The target is an XRE family transcriptional regulator from Burkholderiaceae.

Target sequence: MERHNRCFGRVLRRLRRDMHLSQKDLAVHAGVDRTYISLLELGRRSPTLESIVALAAALKIPLSRLFAELEVEIARDVD

Starting antibody Fv, numbered sequentially along each chain: VH: EVQLQQSGAEVVRSGASVKLSCTASGFTVTDAFIHWVKQRPEKGLEWIGWIFYGINTRYVPKFQGKATMTADTSSNTAYLQLSSLTSEDTAVYYCNAQFYTLSIYEDYWGQGTLVTVSA VL: DIVMTQSQKFMSTSVGDRVSITCKASQNVYSFLAWYQQKPGQSPKLMIYSASRRYTGVPDRFTGSGSGTDFTLTISNMQSEDLADYFCQQDYPQPVTFGAGTKLELK

Co-folded model of the target and the binder:
Amino acid sequence: MERHNRCFGRVLRRLRRDMHLSQKDLAVHAGVDRTYISLLELGRRSPTLESIVALAAALKIPLSRLFAELEVEIARDVD
Amino acid sequence: EVQLQQSGAEVVRSGASVKLSCTASGFTVTDAFIHWVKQRPEKGLEWIGWIFYGINTRYVPKFQGKATMTADTSSNTAYLQLSSLTSEDTAVYYCNAQFYTLSIYEDYWGQGTLVTVSA
Amino acid sequence: DIVMTQSQKFMSTSVGDRVSITCKASQNVYSFLAWYQQKPGQSPKLMIYSASRRYTGVPDRFTGSGSGTDFTLTISNMQSEDLADYFCQQDYPQPVTFGAGTKLELK
């Protein structure tokens, strides 16, 4: 469970930084608090389905792509 | 109907600059990744980079300093400026919009702009 | 940078044939691979994304397969309108890179 939250946090951070978005920018576009983005990226919060949908929309990527990247990250994270 | 209309062909002198435009209809240019792609017959397709939300840019290293991508929401237009032109810059330049609508991936290309650099 | 290799520059084919175009990535790109079609004087058109998903409006005779480093675009029952250049493209990781293309020609 916490392993998957860390993997999600790494994916989220990578996608955000690749787009040169600050945590505040992403939070505004996703309709969430910046602190929530920070906690997600640190793996200290489990994302809700609604926040995953909102984040994918803010990043302008399909949910299928977001989950494909998560699967890659989980596979890389041994144990 | 979604379309990307690019500016007309350019013939420019070596050492000059040129600014190419890519005007969107059917969507807001700042809601998409706008990619720029260079195509030469013998060299194929080369990705230059993207602009996202109208201000966030990512460039391939070889195009840093050569290319500048901007966007203007009032005219719904993305721009590619090429500086210090040389014969290596002679190519067709495409804009490409990628975005996500109703869980459906969208991929649209402009018609391309030929830039010819003369001595 | 990830090099995308399409080993055949040209392929001769006939209407009705089954054609397979290959693409090899220099590193694992998982399933983050697209296939584009380009006809002379036209811009590229997306055919397949995520290795195997057909883009909207693409006929079901186009099939993408593979993962990791080895990918194939297959055209079953080839039609005259399918004569074009075909490029693979990866977008994981950046920068985005393209194969050099495979041109389908009539025998």

The structures and binding effects described here, however plausible, are computed predictions and have not been measured.

## Mutant 1

How does light Asp91→Tyr change affinity for the target?

Prediction: It probably lowers it, so the starting design remains the current lead. Asp91 holds target Arg65 through a salt bridge and a backbone hydrogen bond. The mutant cannot be placed reliably on the target, but trading that charge partner for a bulky neutral ring is a plausible cause.

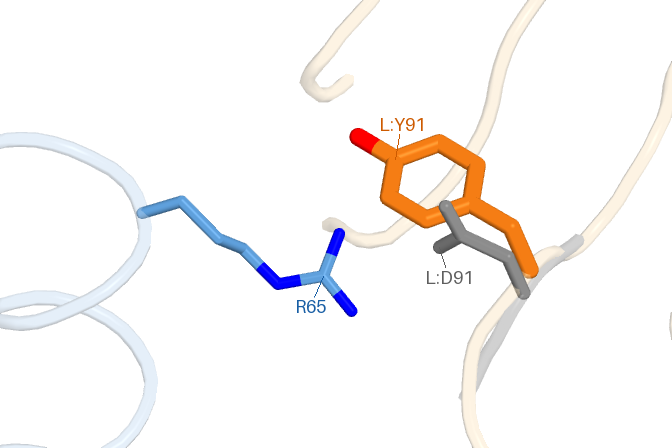
Light Asp91→Tyr is overlaid on the earlier pose, with the old side chain gray, the new one orange and target Arg65 blue. Each close-up shows one of several predicted models, with close polar atoms joined by dashes; the text goes by what most predictions agree on, which may be fewer bonds.

## Mutant 2

If heavy Phe33→His were made, would you expect a stronger or weaker binder?

Prediction: Stronger, and this mutant becomes the current lead. Both rings rest against target Met19 and Lys60, but histidine adds a hydrogen bond to the backbone of target Leu59. Its ring nitrogen likely satisfies a polar group that phenylalanine cannot.

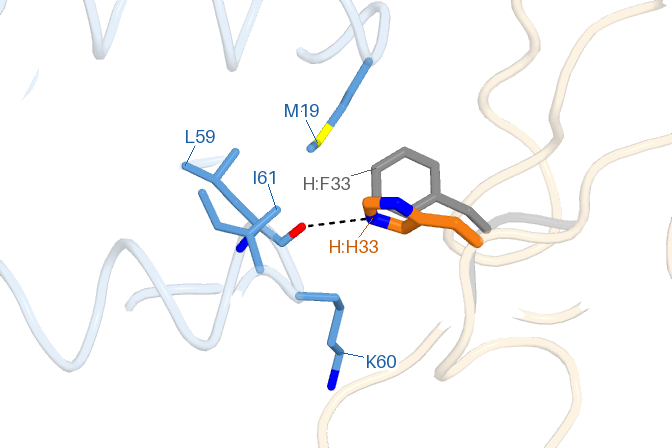
Heavy Phe33→His is shown with target Met19, Leu59, Lys60 and Ile61.

## Mutant 3

What does heavy Arg58→Thr/light Gln94→Met do to target engagement?

Prediction: It probably strengthens it, and both mutations are kept. Heavy Arg58 forms a salt bridge with target Asp18 and lies against target His20, whereas the shorter threonine hydrogen-bonds to His20 and the Asp18 backbone. In CDR-L3, methionine packs against Asp18, which glutamine only grazes. Either mutation, or both, could supply the gain.

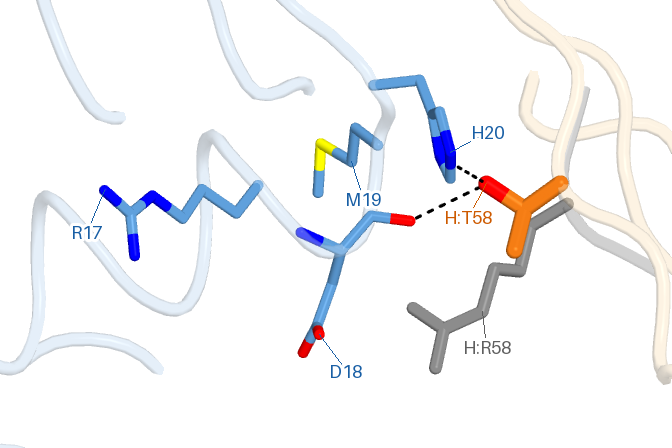
Heavy Arg58→Thr is shown with target Arg17, Asp18, Met19 and His20.

## Mutant 4

How does heavy Thr101→Gly affect affinity?

Prediction: It probably leaves it about the same, and the current lead keeps threonine. Neither residue at this CDR-H3 position makes lasting contact with the target. Neighbouring heavy Tyr100 gains packing against target Lys60, with no evident benefit.

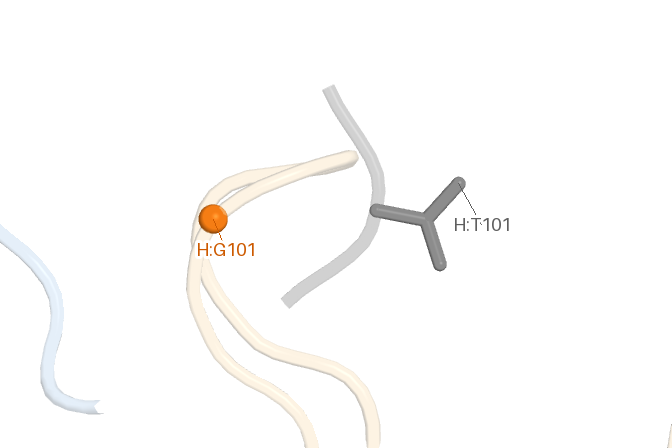
Heavy Thr101→Gly is shown with the old binder overlaid on the new pose and no target residue near enough to draw.

## Mutant 5

Would heavy Asn56→Asp/light Phe32→Tyr give a stronger or weaker binder?

Prediction: Much weaker, so neither mutation is kept. Heavy Asn56 hydrogen-bonds to the backbone of target His20 and touches Leu21, while light Phe32 lies across target Arg65, Ala68, Glu69 and Val72. No dependable pose emerges for the mutant. Aspartate loses the amide's hydrogen-bond donor and tyrosine adds a hydroxyl to a packed ring, so either might be responsible.

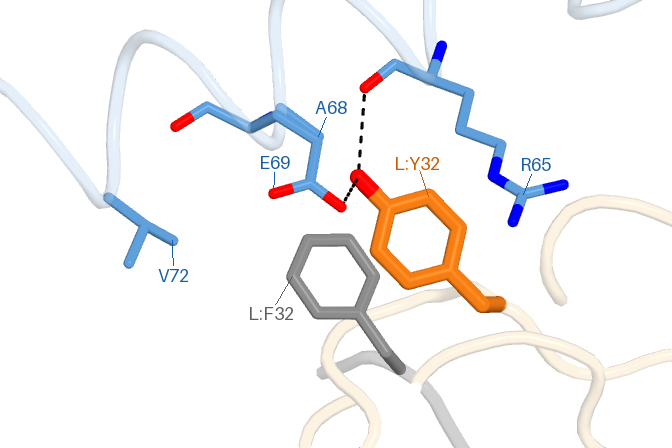
Light Phe32→Tyr is shown with target Arg65, Ala68, Glu69 and Val72.

## Mutant 6

What is the consequence of heavy Asp31→Met/heavy Tyr53→Met for engagement?

Prediction: Probably far weaker engagement, and the current lead stands. Asp31 only brushes target Lys60, while Tyr53 packs against target His29 and Lys60 and hydrogen-bonds to the Ala58 backbone. The mutant's placement is uncertain. Methionine offers neither aspartate's charge nor tyrosine's ring and hydroxyl, and this pair cannot separate those losses.

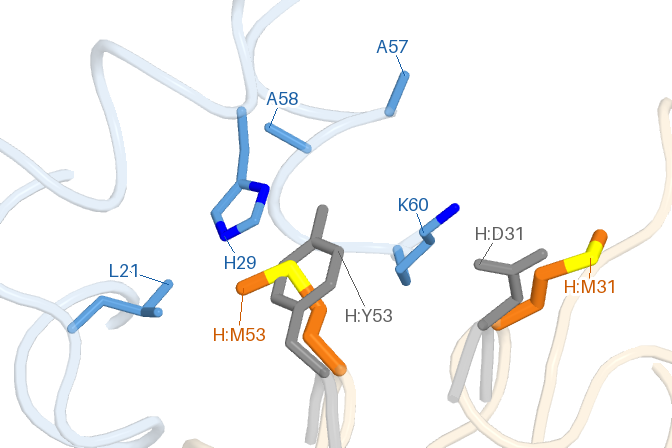
Heavy Asp31→Met/heavy Tyr53→Met is overlaid on the earlier pose beside target Leu21, His29, Ala58 and Lys60.

## Mutant 7

How does heavy His33→Tyr change affinity for the target?

Prediction: It probably lowers it, so histidine stays. Tyrosine preserves the packing against target Met19 and Lys60 and the hydrogen bond to the Leu59 backbone, and it also reaches Ile61. However, light Asp91 loses its backbone hydrogen bond to target Arg65. The longer side chain may shift the fit at the expense of the light chain.

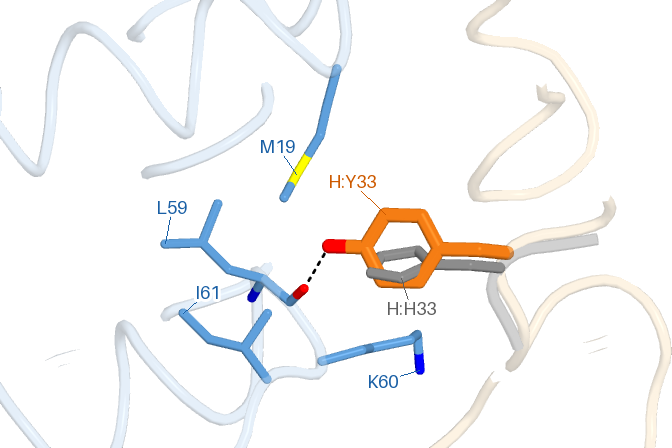
Heavy His33→Tyr is shown with target Met19, Leu59, Lys60 and Ile61.

## Mutant 8

If light Tyr30→Asn/light Phe32→Ile were made, would binding be stronger or weaker?

Prediction: Much weaker, and both aromatic residues are retained. These CDR-L1 rings cover a helical face of the target, Tyr30 meeting its Val72 and Arg76, and Phe32 its Arg65, Ala68, Glu69 and Val72. The mutant yields no trustworthy binding geometry. Smaller side chains probably cover this face poorly, though neither mutation can be singled out.

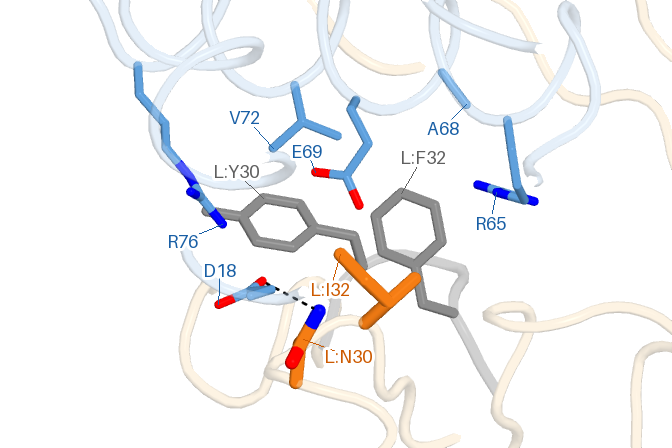
Light Tyr30→Asn/light Phe32→Ile is shown with target Arg65, Ala68, Glu69, Val72 and Arg76.

## Mutant 9

What does heavy Asp31→Leu mean for target engagement?

Prediction: Probably a large loss, so aspartate stays. Its glancing contact with target Lys60 does not explain so big an effect, and leucine's contacts cannot be assigned with confidence. Attraction to the lysine's positive charge may matter more than the contact suggests, which would also fit the earlier mutant carrying methionine here.

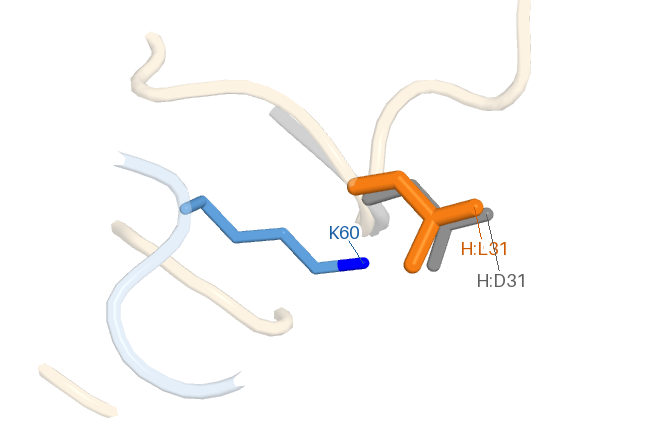
Heavy Asp31→Leu is overlaid on the earlier pose beside target Lys60.

## Mutant 10

How does heavy His33→Phe alter affinity?

Prediction: It probably lowers it, leaving the current lead unchanged. Phenylalanine still meets target Met19 and Lys60 but cannot hydrogen-bond to the Leu59 backbone. Packing also disappears between heavy Trp50 and target Met19, heavy Asn56 and target Leu21, and light Met94 and target Asp18. Histidine therefore seems to help seat the surrounding interface.

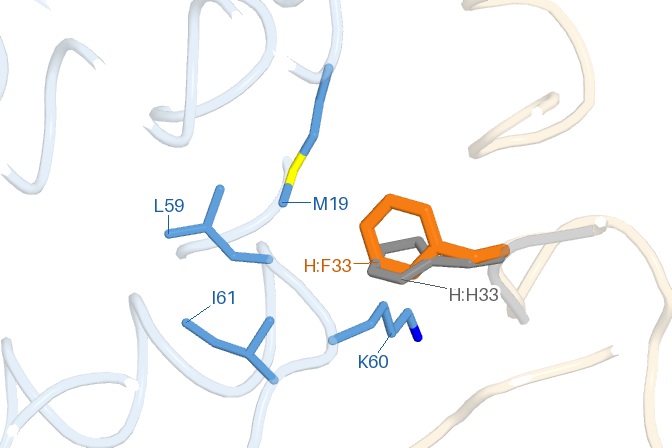
Heavy His33→Phe is shown with target Met19, Leu59, Lys60 and Ile61.

## Mutant 11

Would you expect heavy His33→Phe/heavy Thr58→Arg to bind more strongly or more weakly?

Prediction: More weakly, and neither reversion is kept. Arginine regains its salt bridge with target Asp18 and its packing against His20, but the hydrogen bonds from heavy His33 and Thr58 vanish. So do the backbone hydrogen bonds linking heavy Trp50 to target Asp18 and light Asp91 to target Arg65, although heavy Tyr100 gains contact with target Lys60. Because His33→Phe is unfavorable alone, arginine's own effect remains unclear.

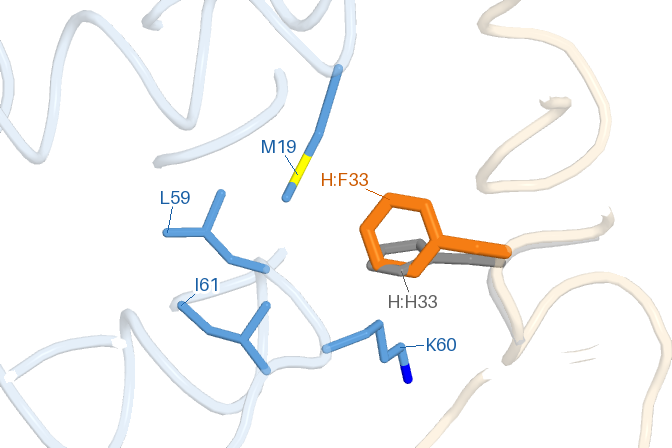
Heavy His33→Phe, one mutation of the pair, is shown with target Met19, Leu59, Lys60 and Ile61.

## Mutant 12

What happens to target engagement with light Phe32→Trp?

Prediction: It probably weakens sharply, so phenylalanine remains. The single ring fits against target Arg65, Ala68, Glu69 and Val72, whereas the tryptophan mutant finds no convincing pose. The site may be too snug for a double ring. A strict shape requirement would also fit the tyrosine and isoleucine mutants, though each carries a second mutation.

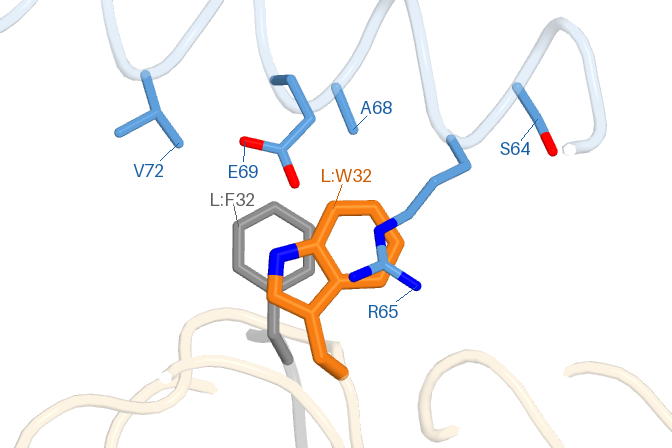
Light Phe32→Trp is shown with target Ser64, Arg65, Ala68, Glu69 and Val72.

## Mutant 13

How does heavy Phe52→Leu change affinity for the target?

Prediction: It probably raises it, and leucine joins the current lead. Phenylalanine at this CDR-H2 position touches target Met19, Leu21, Leu59 and Lys60, while leucine keeps only Met19 and Lys60. Those contacts alone do not explain the gain. A smaller nonpolar side chain may let the loop settle with less crowding.

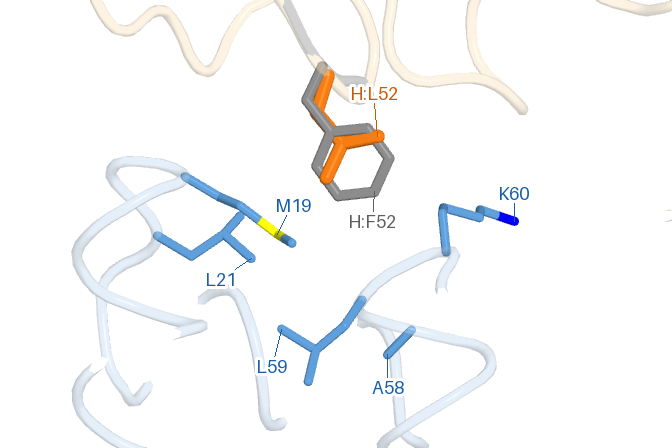
Heavy Phe52→Leu is shown with target Met19, Leu21, Leu59 and Lys60.

## Mutant 14

If heavy Leu52→Tyr were made, would the binder be stronger or weaker?

Prediction: Much weaker, so leucine is retained. Tyrosine stays against target Met19 but loses Lys60, and light Tyr92 loses its packing against target Val72. A large ring with a polar tip probably fits this mostly nonpolar spot badly, consistent with leucine also outperforming phenylalanine.

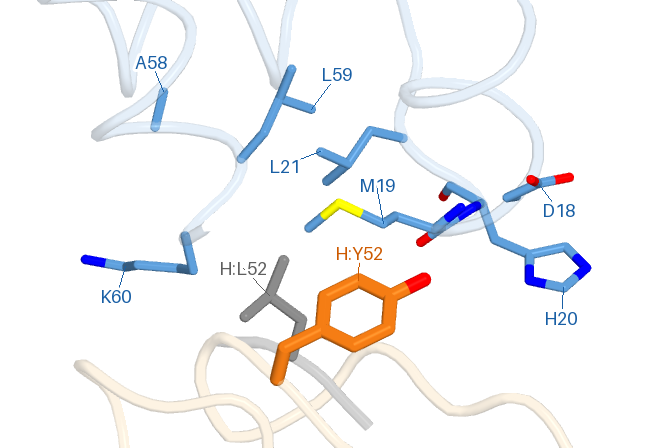
Heavy Leu52→Tyr is shown with target Met19, Leu21, Leu59, Lys60 and their neighbours.

## Mutant 15

What is the consequence of heavy Phe99→Leu/light Arg53→Asn for engagement?

Prediction: Probably stronger engagement, and both mutations enter the current lead. Neither position, in CDR-H3 and CDR-L2 respectively, touches the target consistently before or after, so direct contacts offer no explanation. Altered loop packing or reduced positive charge might help, but neither mutation is tested alone.

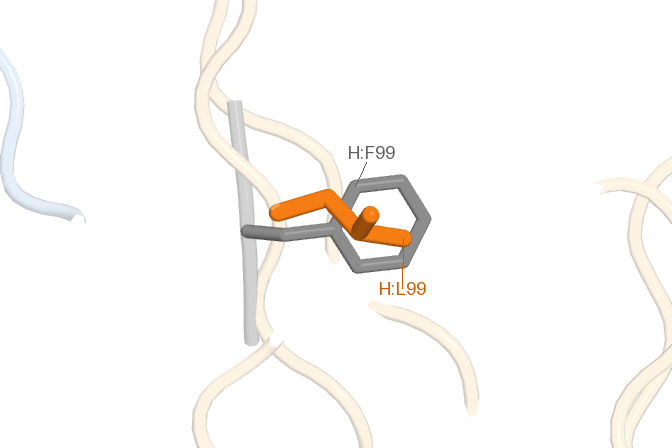
Heavy Phe99→Leu is shown with no target residue near enough to draw.

## What the predictions favor

Mutant 15 is the best design overall, with a confidently modelled interface and far better predicted binding than the start. It carries heavy Phe33→His/Phe52→Leu/Arg58→Thr/Phe99→Leu and light Arg53→Asn/Gln94→Met.

Final sequence: VH: EVQLQQSGAEVVRSGASVKLSCTASGFTVTDAHIHWVKQRPEKGLEWIGWILYGINTTYVPKFQGKATMTADTSSNTAYLQLSSLTSEDTAVYYCNAQLYTLSIYEDYWGQGTLVTVSA VL: DIVMTQSQKFMSTSVGDRVSITCKASQNVYSFLAWYQQKPGQSPKLMIYSASNRYTGVPDRFTGSGSGTDFTLTISNMQSEDLADYFCQQDYPMPVTFGAGTKLELK

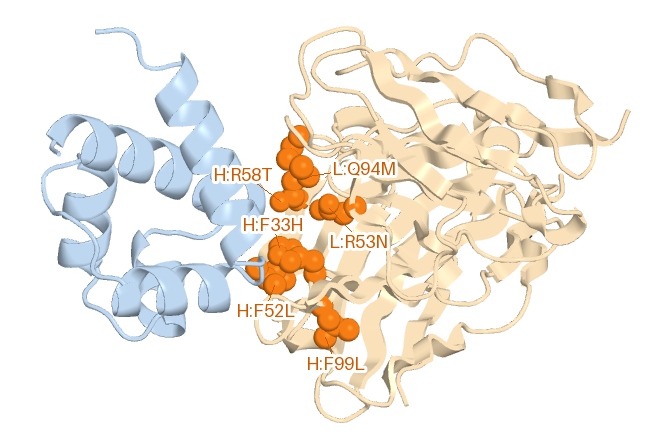
The final complex is shown with the target pale blue, the binder pale orange and the side chains that differ from the start as orange spheres.

Around target Met19 and Lys60, the predictions favor compact side chains: a small hydrogen-bonding ring at heavy 33 and an aliphatic residue at heavy 52. They also favor keeping heavy Asp31, which forms a salt bridge with Lys60 in the final model. Heavy His33, Trp50, Tyr53, Asn56 and Thr58 all hydrogen-bond to the target backbone, suggesting that this surface rewards well-placed polar groups. Heavy Tyr100 covers target Lys60, Ile61 and Pro62.

On the light chain, the models favor phenylalanine at 32 against the target helix and an acid at 91 opposite target Arg65. Light Tyr30 and Tyr92 hydrogen-bond to target Arg76, with Tyr92 also reaching target Arg14. Heavy Thr58 with light Met94, and heavy Leu99 with light Asn53, are supported only as pairs.

The predictions argue against replacing the aspartates at heavy 31 and light 91 with bulky neutral residues, removing the hydrogen bond at heavy 33, or putting larger rings at heavy 33, heavy 52 or light 32.